# Side-chain replacements in a minibinder against a DUF7344 protein

The target was a DUF7344 domain-containing protein from Natrialbaceae.

Target sequence: MNEETRESGEIPKAEIATPVEDISVDVIFELISHQRRHAILDLLLTYDQSLTITDLRNEIVEKEEDTEITEISSEQVKQVHISLHHVHIPKLEEKGIVNYDSDRSIVEPTEKLSQLEPFLSQL

Starting minibinder sequence: SMSPRAKEKLQRYKALAREQIEIFAPLSPEVVRHLEAFIEALEEAEKEDSEGNLTFAVKDFIKMLEYWAKNTKSPKVRENLEELIRKTKEIAA

Predicted structure:
């Protein structure tokens, strides 16, 4: 039980222990390079809140098909859902842009999302 | 699904990008990485048979090139980026 005596309490460096790291521009461009990832990020910024994967899916598929969800085949809806769940949300989570709560199927933006906003504006 | 014309453009984009990797290799490792990422995006659009994803990937690539052309301090890199932008837009036309 040795290192406990090494408690000199005060860490002399009071510097910011965990600042929000800047995302490199090349990572930003990689993340926004797919239409569905761009759409996820736009929706999270627009609503300024967490969204369920189902809400994201429905908005995305309606935009892609330019019609309401009730006119879209269940197979297309399923294909979009699979791509969000297995490809796009994991890519965003890997870079720390979102957290995915699998128990509630909720996509939560992180503080890093704001760094992408200047790059999302023109597609 | 992708039209035959879009599939032909996709192959032209890949060929252009591969050629450009050789040009940028001595000039800018950042641009090389973006060219490689562009090839990957093109291959993904091809696998998905998605003209929408192809169109999006090309527009995103052009915007990335324009960003770097504006921000590079190297006149040589800028000149090559501007030429690449022009060639990419010619395929898109």
């Amino acid at each position: 039980m040795n290192e406990e005596t090494r408690e000199s309490g005060e860490i002399p460096k009071a510097e910011i222990a965990t600042p929000v790291e800047d995302i490199s521009v090349d990572v930003i461009f990689e993340l926004i390079s797919h239409q569905r990832r761009h759409a996820i990020l736009d929706l999270l910024l627009t609503y300024d809140q967490s969204l369920t994967i189902t809400d994201l899916r429905n908005e995305i598929v309606e935009k892609e098909e330019d019609t309401e969800i009730t006119e879209i085949s269940s197979e297309q809806v399923k294909q979009v859902h699979i791509s969000l769940h297995h490809v796009h949300i994991p890519k965003l989570e890997e870079k720390g842009i979102v957290n995915y709560d699998s128990d509630r199927s909720i996509v939560e933006p992180t503080e890093k999302l704001s760094q992408l906003e200047p790059f999302l504006s023109q597609l | 699904s992708m039209s035959p014309r879009a599939k032909e453009k996709l192959q032209r984009y890949k060929a252009l990008a591969r050629e450009q990797i050789e040009i940028f290799a001595p000039l800018s490792p950042e641009v090389v990485r973006h060219l490689e990422a562009f090839i990957e995006a093109l291959e993904e659009a091809e696998k998905e048979d998605s003209e929408g994803n192809l169109t999006f990937a090309v527009k995103d690539f052009i915007k990335m090139l324009e960003y770097w052309a504006k921000n590079t301090k190297s006149p040589k890199v800028r000149e090559n980026l501007e030429e690449l932008i022009r060639k990419t837009k010619e395929i898109a036309a």

Every statement about binding rests on a prediction, as all structures and outcomes were computed rather than measured.

## K63H

Replacing Lys63 in binder helix 3 with histidine reduced predicted binding relative to the starting design, which remained the reference. The lysine had no consistent contact with the target, and the histidine variant could not be placed reliably, so the contacts offered no explanation.

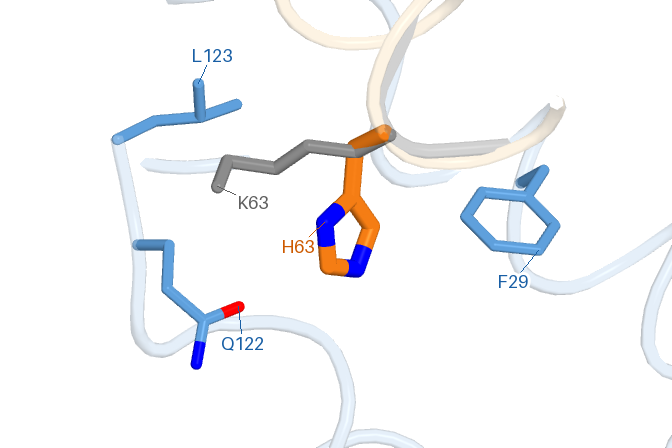
K63H overlaid on the reference pose, with the old side chain in gray, the new one in orange and target Phe29, Gln122 and Leu123 in blue. The close-ups each come from a single predicted structure, whose polar contacts are dashed; the discussion ignores those that don't recur across predictions.

## H34K

H34K, in binder helix 2, was predicted to weaken binding greatly. Binder His34 had no settled partner on the target, and the variant's binding position was uncertain. A compact ring may have suited this site better than a long, positively charged chain, and histidine was retained.

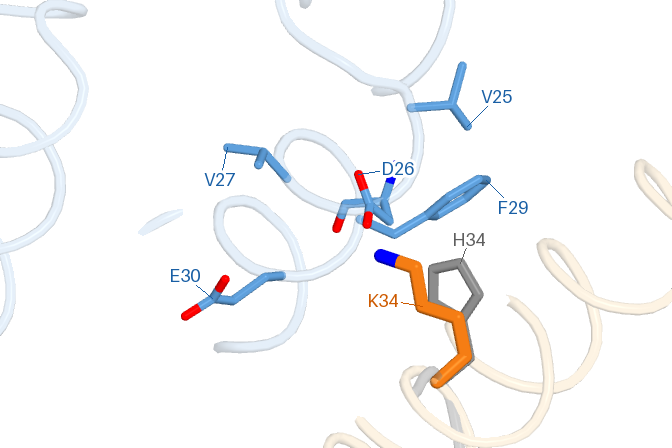
H34K overlaid on the reference pose, with target Val25, Asp26, Val27, Phe29 and Glu30.

## E48I

With isoleucine in place of Glu48 in binder helix 2, the variant ranked lower and was set aside. The replacement exchanged a carboxylate for a branched hydrocarbon unable to form hydrogen bonds. With no persistent target contact for the glutamate and no dependable model of the new complex, the cause remained unclear.

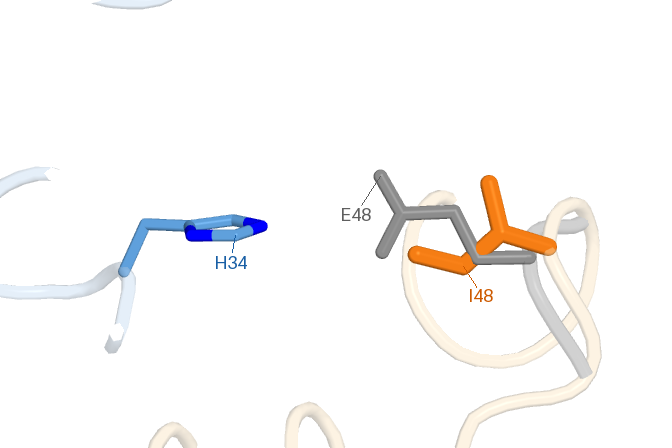
E48I superimposed on the reference pose, beside target His34.

## F56N

Asparagine at position 56 in binder helix 3 was predicted to be highly damaging, so Phe56 stayed. The phenylalanine had shown no stable target contact, and the variant found no well-defined position on the target. Losing a large nonpolar surface to a small polar amide was a plausible cause, as was asparagine's low tendency to form helices.

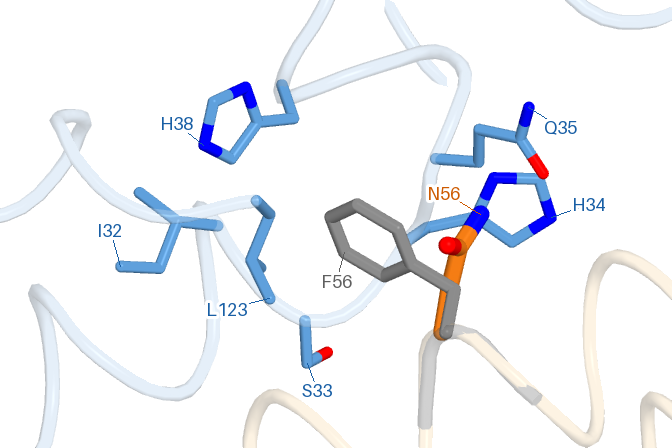
F56N overlaid on the reference pose, with target Ile32, Ser33, His34, Gln35, His38 and Leu123.

## D60S

Predicted binding improved greatly when serine replaced Asp60 in binder helix 3, and this variant became the reference. The aspartate had made no lasting contact, whereas Ser60 rested against target Phe29, Ser33 and Leu123. The binder also shifted, bringing its Arg33 against target Asp26 and its Ala37 and Phe38 against target Phe29.

A carboxylate is costly to strip of water beside nonpolar side chains. The smaller, neutral serine probably removed that obstacle and let helices 2 and 3 settle onto the target together.

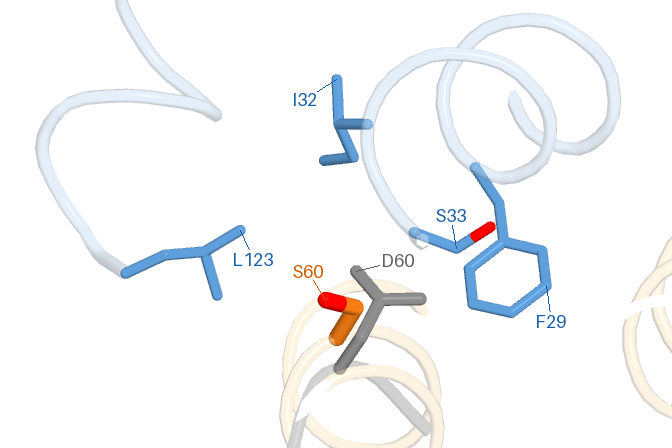
D60S among target Phe29, Ile32, Ser33 and Leu123.

## G52N

G52N, in binder helix 3, left predicted binding essentially unchanged and was not carried forward. Glycine and asparagine both only grazed target Gln35, although neighboring binder Asn53 lost a backbone hydrogen bond with that residue. Position 52 seemed to lie at the rim, where a polar side chain had room but little to gain.

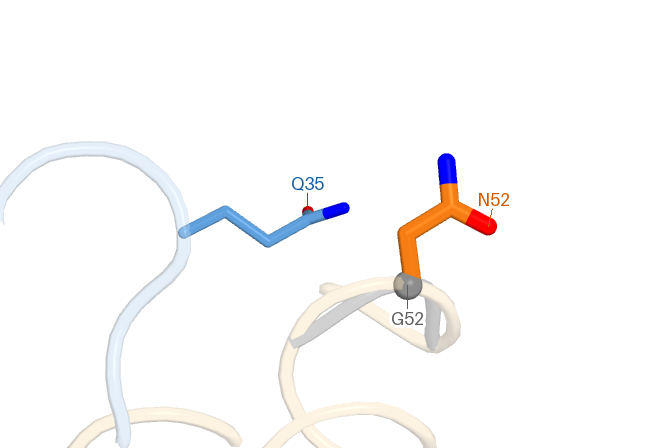
G52N near target Gln35, with the reference binder overlaid on the variant's pose.

## E44Q

The variant with glutamine for Glu44 in binder helix 2 ranked far lower and was dropped. Glu44 had leaned on target His34, but Gln44 had no regular partner. The binder moved, separating its Ala41 from target Phe29, its Glu48 from target His34 and its Met64 from target Ile28. Although the replacement removed a charge with little change in shape, the penalty may have reflected this wider rearrangement.

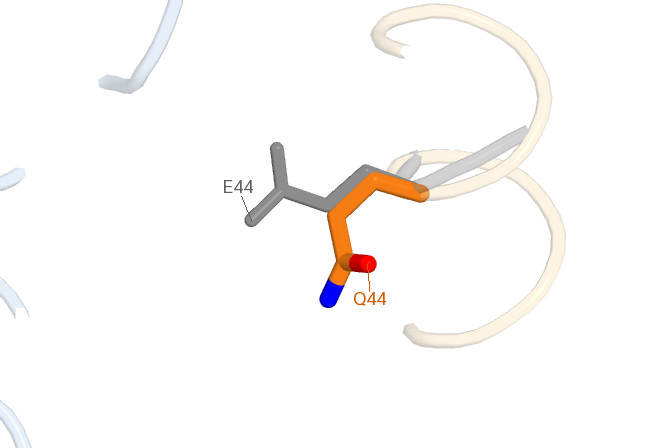
E44Q, with the reference binder overlaid on the variant's pose and no target residue near enough to draw.

## F56L

Leucine in place of Phe56 in binder helix 3 was predicted to strengthen binding, and it joined D60S in the reference. The phenylalanine had contacted target Ser33, His34, Gln35, His38 and Leu123. In this model, leucine kept all of these except His38, while binder Asn53 lost its backbone hydrogen bond with target Gln35.

No new contact accounted for the gain. Taken with F56N, the result suggested that the site favored a nonpolar side chain without needing a ring, and that leucine fitted the surface or the helix more comfortably.

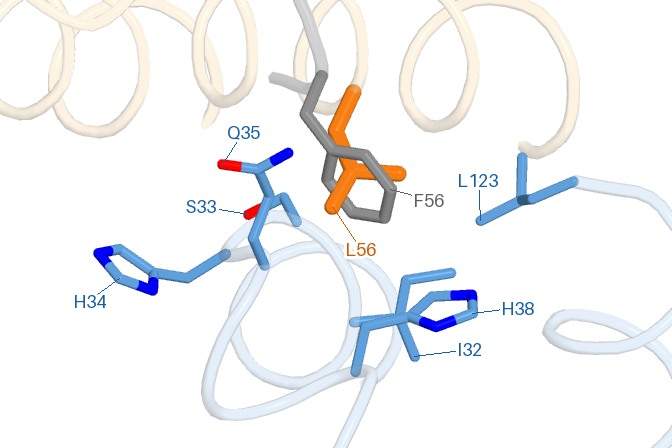
F56L with target Ile32, Ser33, His34, Gln35, His38 and Leu123.

## M64R

M64R, in binder helix 3, sharply reduced predicted binding and was not kept. Methionine had nestled among target Val25, Ile28, Phe29 and Phe119. In a shifted complex, arginine still touched Phe29 but turned to target Asp26, forming a salt bridge and a hydrogen bond to its backbone. Binder Ser60 also gained a hydrogen bond to target Ser33. These polar interactions apparently could not repay the loss of hydrophobic packing.

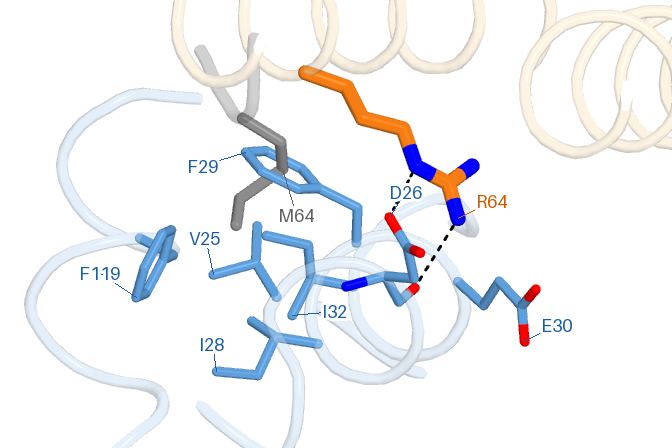
M64R with nearby target residues, including Val25, Asp26, Ile28, Phe29 and Phe119.

## R33Y

Exchanging Arg33 in binder helix 2 for tyrosine was predicted to be very damaging, and the reference stood. Arginine had formed a salt bridge with target Asp26, whereas tyrosine hydrogen-bonded to target Glu30. Binder His34 gained a hydrogen bond to Asp26, but binder Glu44 and Met64 lost contact with target His34 and Val25, respectively. A positive charge probably complemented this acidic stretch better than a neutral hydroxyl did.

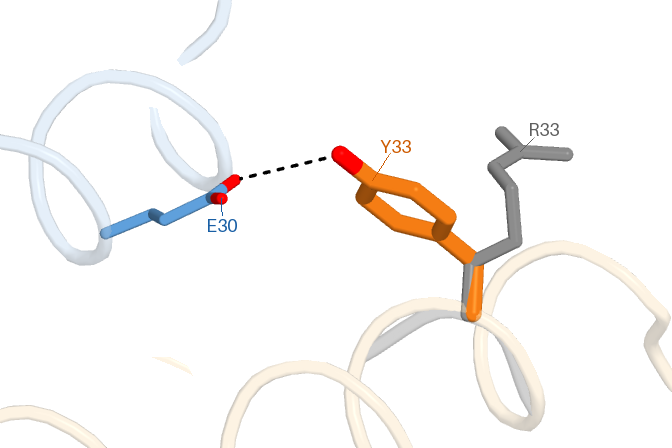
R33Y beside target Glu30, with the reference binder superimposed on the variant's pose.

## F61Y

Tyrosine at position 61 in binder helix 3 ranked lower than the phenylalanine of the reference, which was retained. Both rings lay against target Phe29, so the contacts did not distinguish them. The added hydroxyl may have been crowded, or shielded from water without a hydrogen-bonding partner.

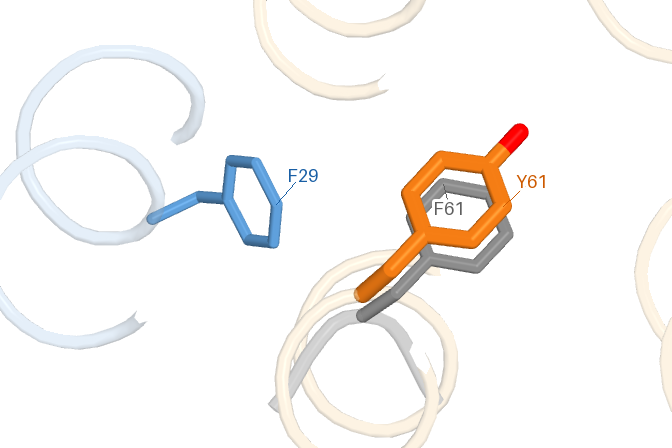
F61Y next to target Phe29.

## F61A

Trimming the same binder residue to alanine was predicted to be tolerated, though the reference kept Phe61. Even alanine's methyl group reached target Phe29. The aromatic ring therefore appeared dispensable, which supported the idea that tyrosine's penalty came from its hydroxyl.

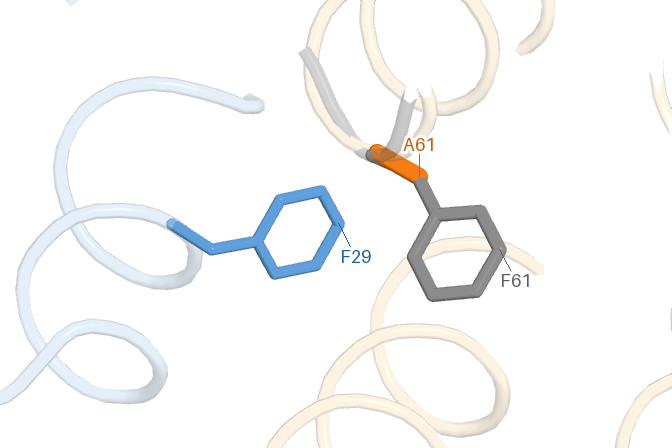
F61A next to target Phe29.

## F38S

Predicted binding was about the same with serine replacing Phe38 in binder helix 2, and the variant was not adopted. The phenylalanine had touched target Phe29, while serine made no sustained contact. Several other binder side chains surrounded Phe29, which may explain why this one could be spared.

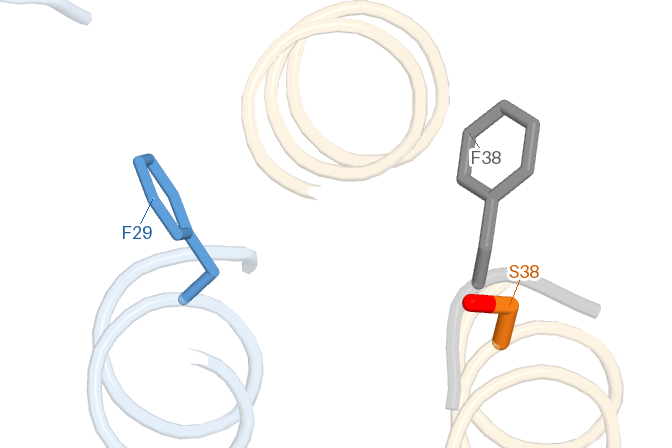
F38S shown with target Phe29.

## E44L

E44L, in binder helix 2, ranked level with the reference and did not displace it. Leucine lay against target His34, as glutamate had. The negative charge thus seemed unnecessary, and its removal alone was unlikely to explain E44Q. Keeping contact with target His34 may have mattered more, although the two variants were made from different references.

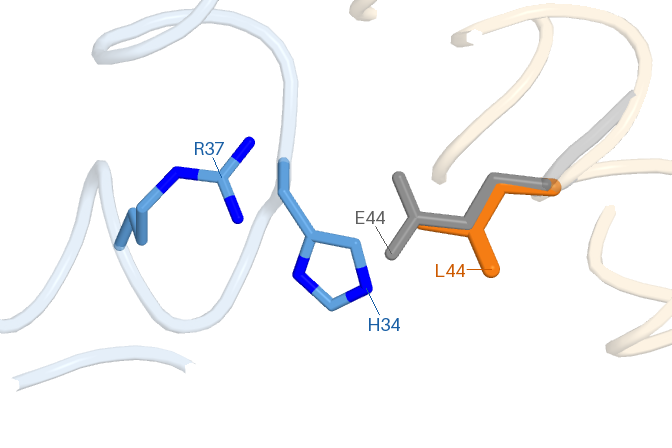
E44L with target His34 and Arg37.

## K63V

Valine in place of Lys63 in binder helix 3 was predicted to be advantageous, and the variant became the reference. Lysine had by this stage been touching target Leu123, whereas valine met target Phe119 and Gln122. A compact, fully nonpolar side chain plausibly suited the surface around Phe119 better than a long, charged one. The more polar histidine had reduced predicted binding here, albeit in the starting design.

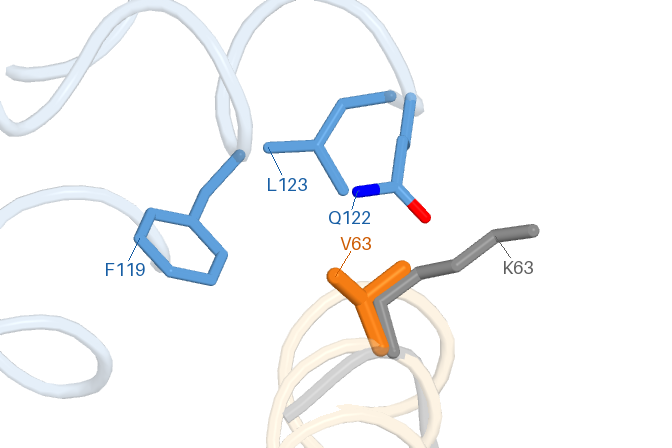
K63V with target Phe119, Gln122 and Leu123.

## S60K

Lysine at position 60 in binder helix 3 was predicted to weaken binding severely, so serine stayed. Ser60 had fitted against target Phe29, Ile32 and Ser33. Lysine reached target Ile32, His38 and Leu123 and hydrogen-bonded to the Ile32 backbone, but the binder was displaced. Its Arg33, His34 and Phe38 lost their respective contacts with target Asp26, Val25 and Phe29.

Both aspartate and lysine had now ranked far below serine. This suggested a tight site that accommodated larger, charged side chains poorly, whatever the sign of the charge.

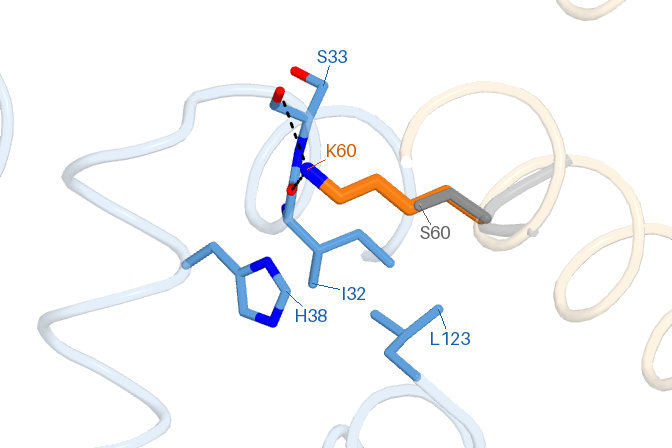
S60K with target Ile32, Ser33, His38 and Leu123, the reference binder overlaid on the variant's pose.

## W68Y

Replacing Trp68 in binder helix 3 with tyrosine made no clear difference to predicted binding, and tryptophan was kept. Either ring rested on target Val25, although binder His34 lost its own contact with that residue in the variant. The smaller aromatic side chain seemed sufficient to cover this end of the site.

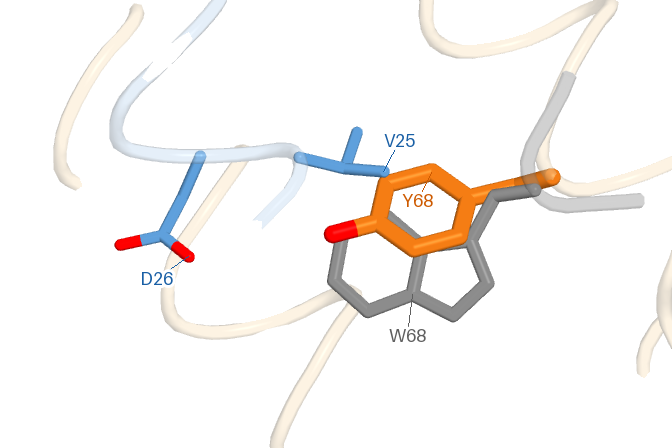
W68Y with target Val25 and Asp26.

## The final design

The best design combined D60S, F56L and K63V. It ranked far higher than the starting design, and its interface was predicted with confidence.

Final sequence: SMSPRAKEKLQRYKALAREQIEIFAPLSPEVVRHLEAFIEALEEAEKEDSEGNLTLAVKSFIVMLEYWAKNTKSPKVRENLEELIRKTKEIAA

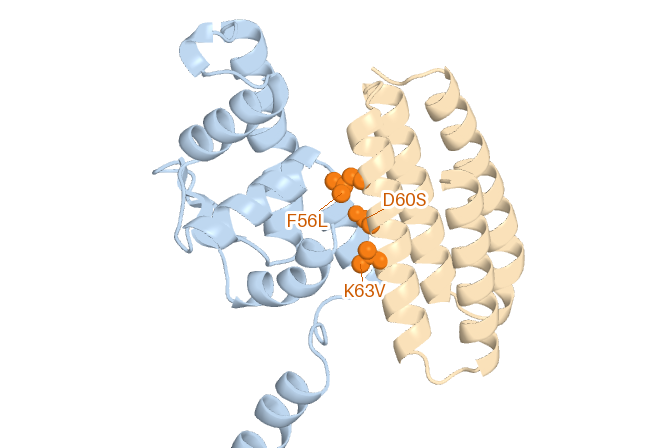
The whole final complex, with the target in pale blue, the binder in pale orange and the side chains from F56L, D60S and K63V as orange spheres.

## What this target wants from a binder

The predictions favored a binder whose helices 2 and 3 closed around target Phe29 and covered the nonpolar surface formed with Val25, Ile28, Ile32, Phe119 and Leu123. At the center, binder position 60 did best with small, neutral serine. Around it, the preferred binder side chains were hydrophobic: Leu56 along target Ser33 to Gln35, Val63 beside target Phe119, and Met64 among target Val25, Ile28, Phe29 and Phe119.

At the edges, the models favored a positive charge at binder position 33 to pair with target Asp26, and either glutamate or leucine at position 44. They also favored retaining binder His34 and Glu48. In the final complex, the former lay against target Val25, Asp26 and Phe29, and the latter hydrogen-bonded to target His34. Other binder positions were more forgiving, with serine at 38, alanine at 61 and tyrosine at 68 each tolerated individually.

The predictions argued against charged residues at binder position 60, arginine at 64, asparagine at 56, glutamine at 44, histidine at 63 and tyrosine at 33 or 61. New hydrogen bonds did not rescue predicted binding when they came at the expense of the packing around target Val25 and Phe29.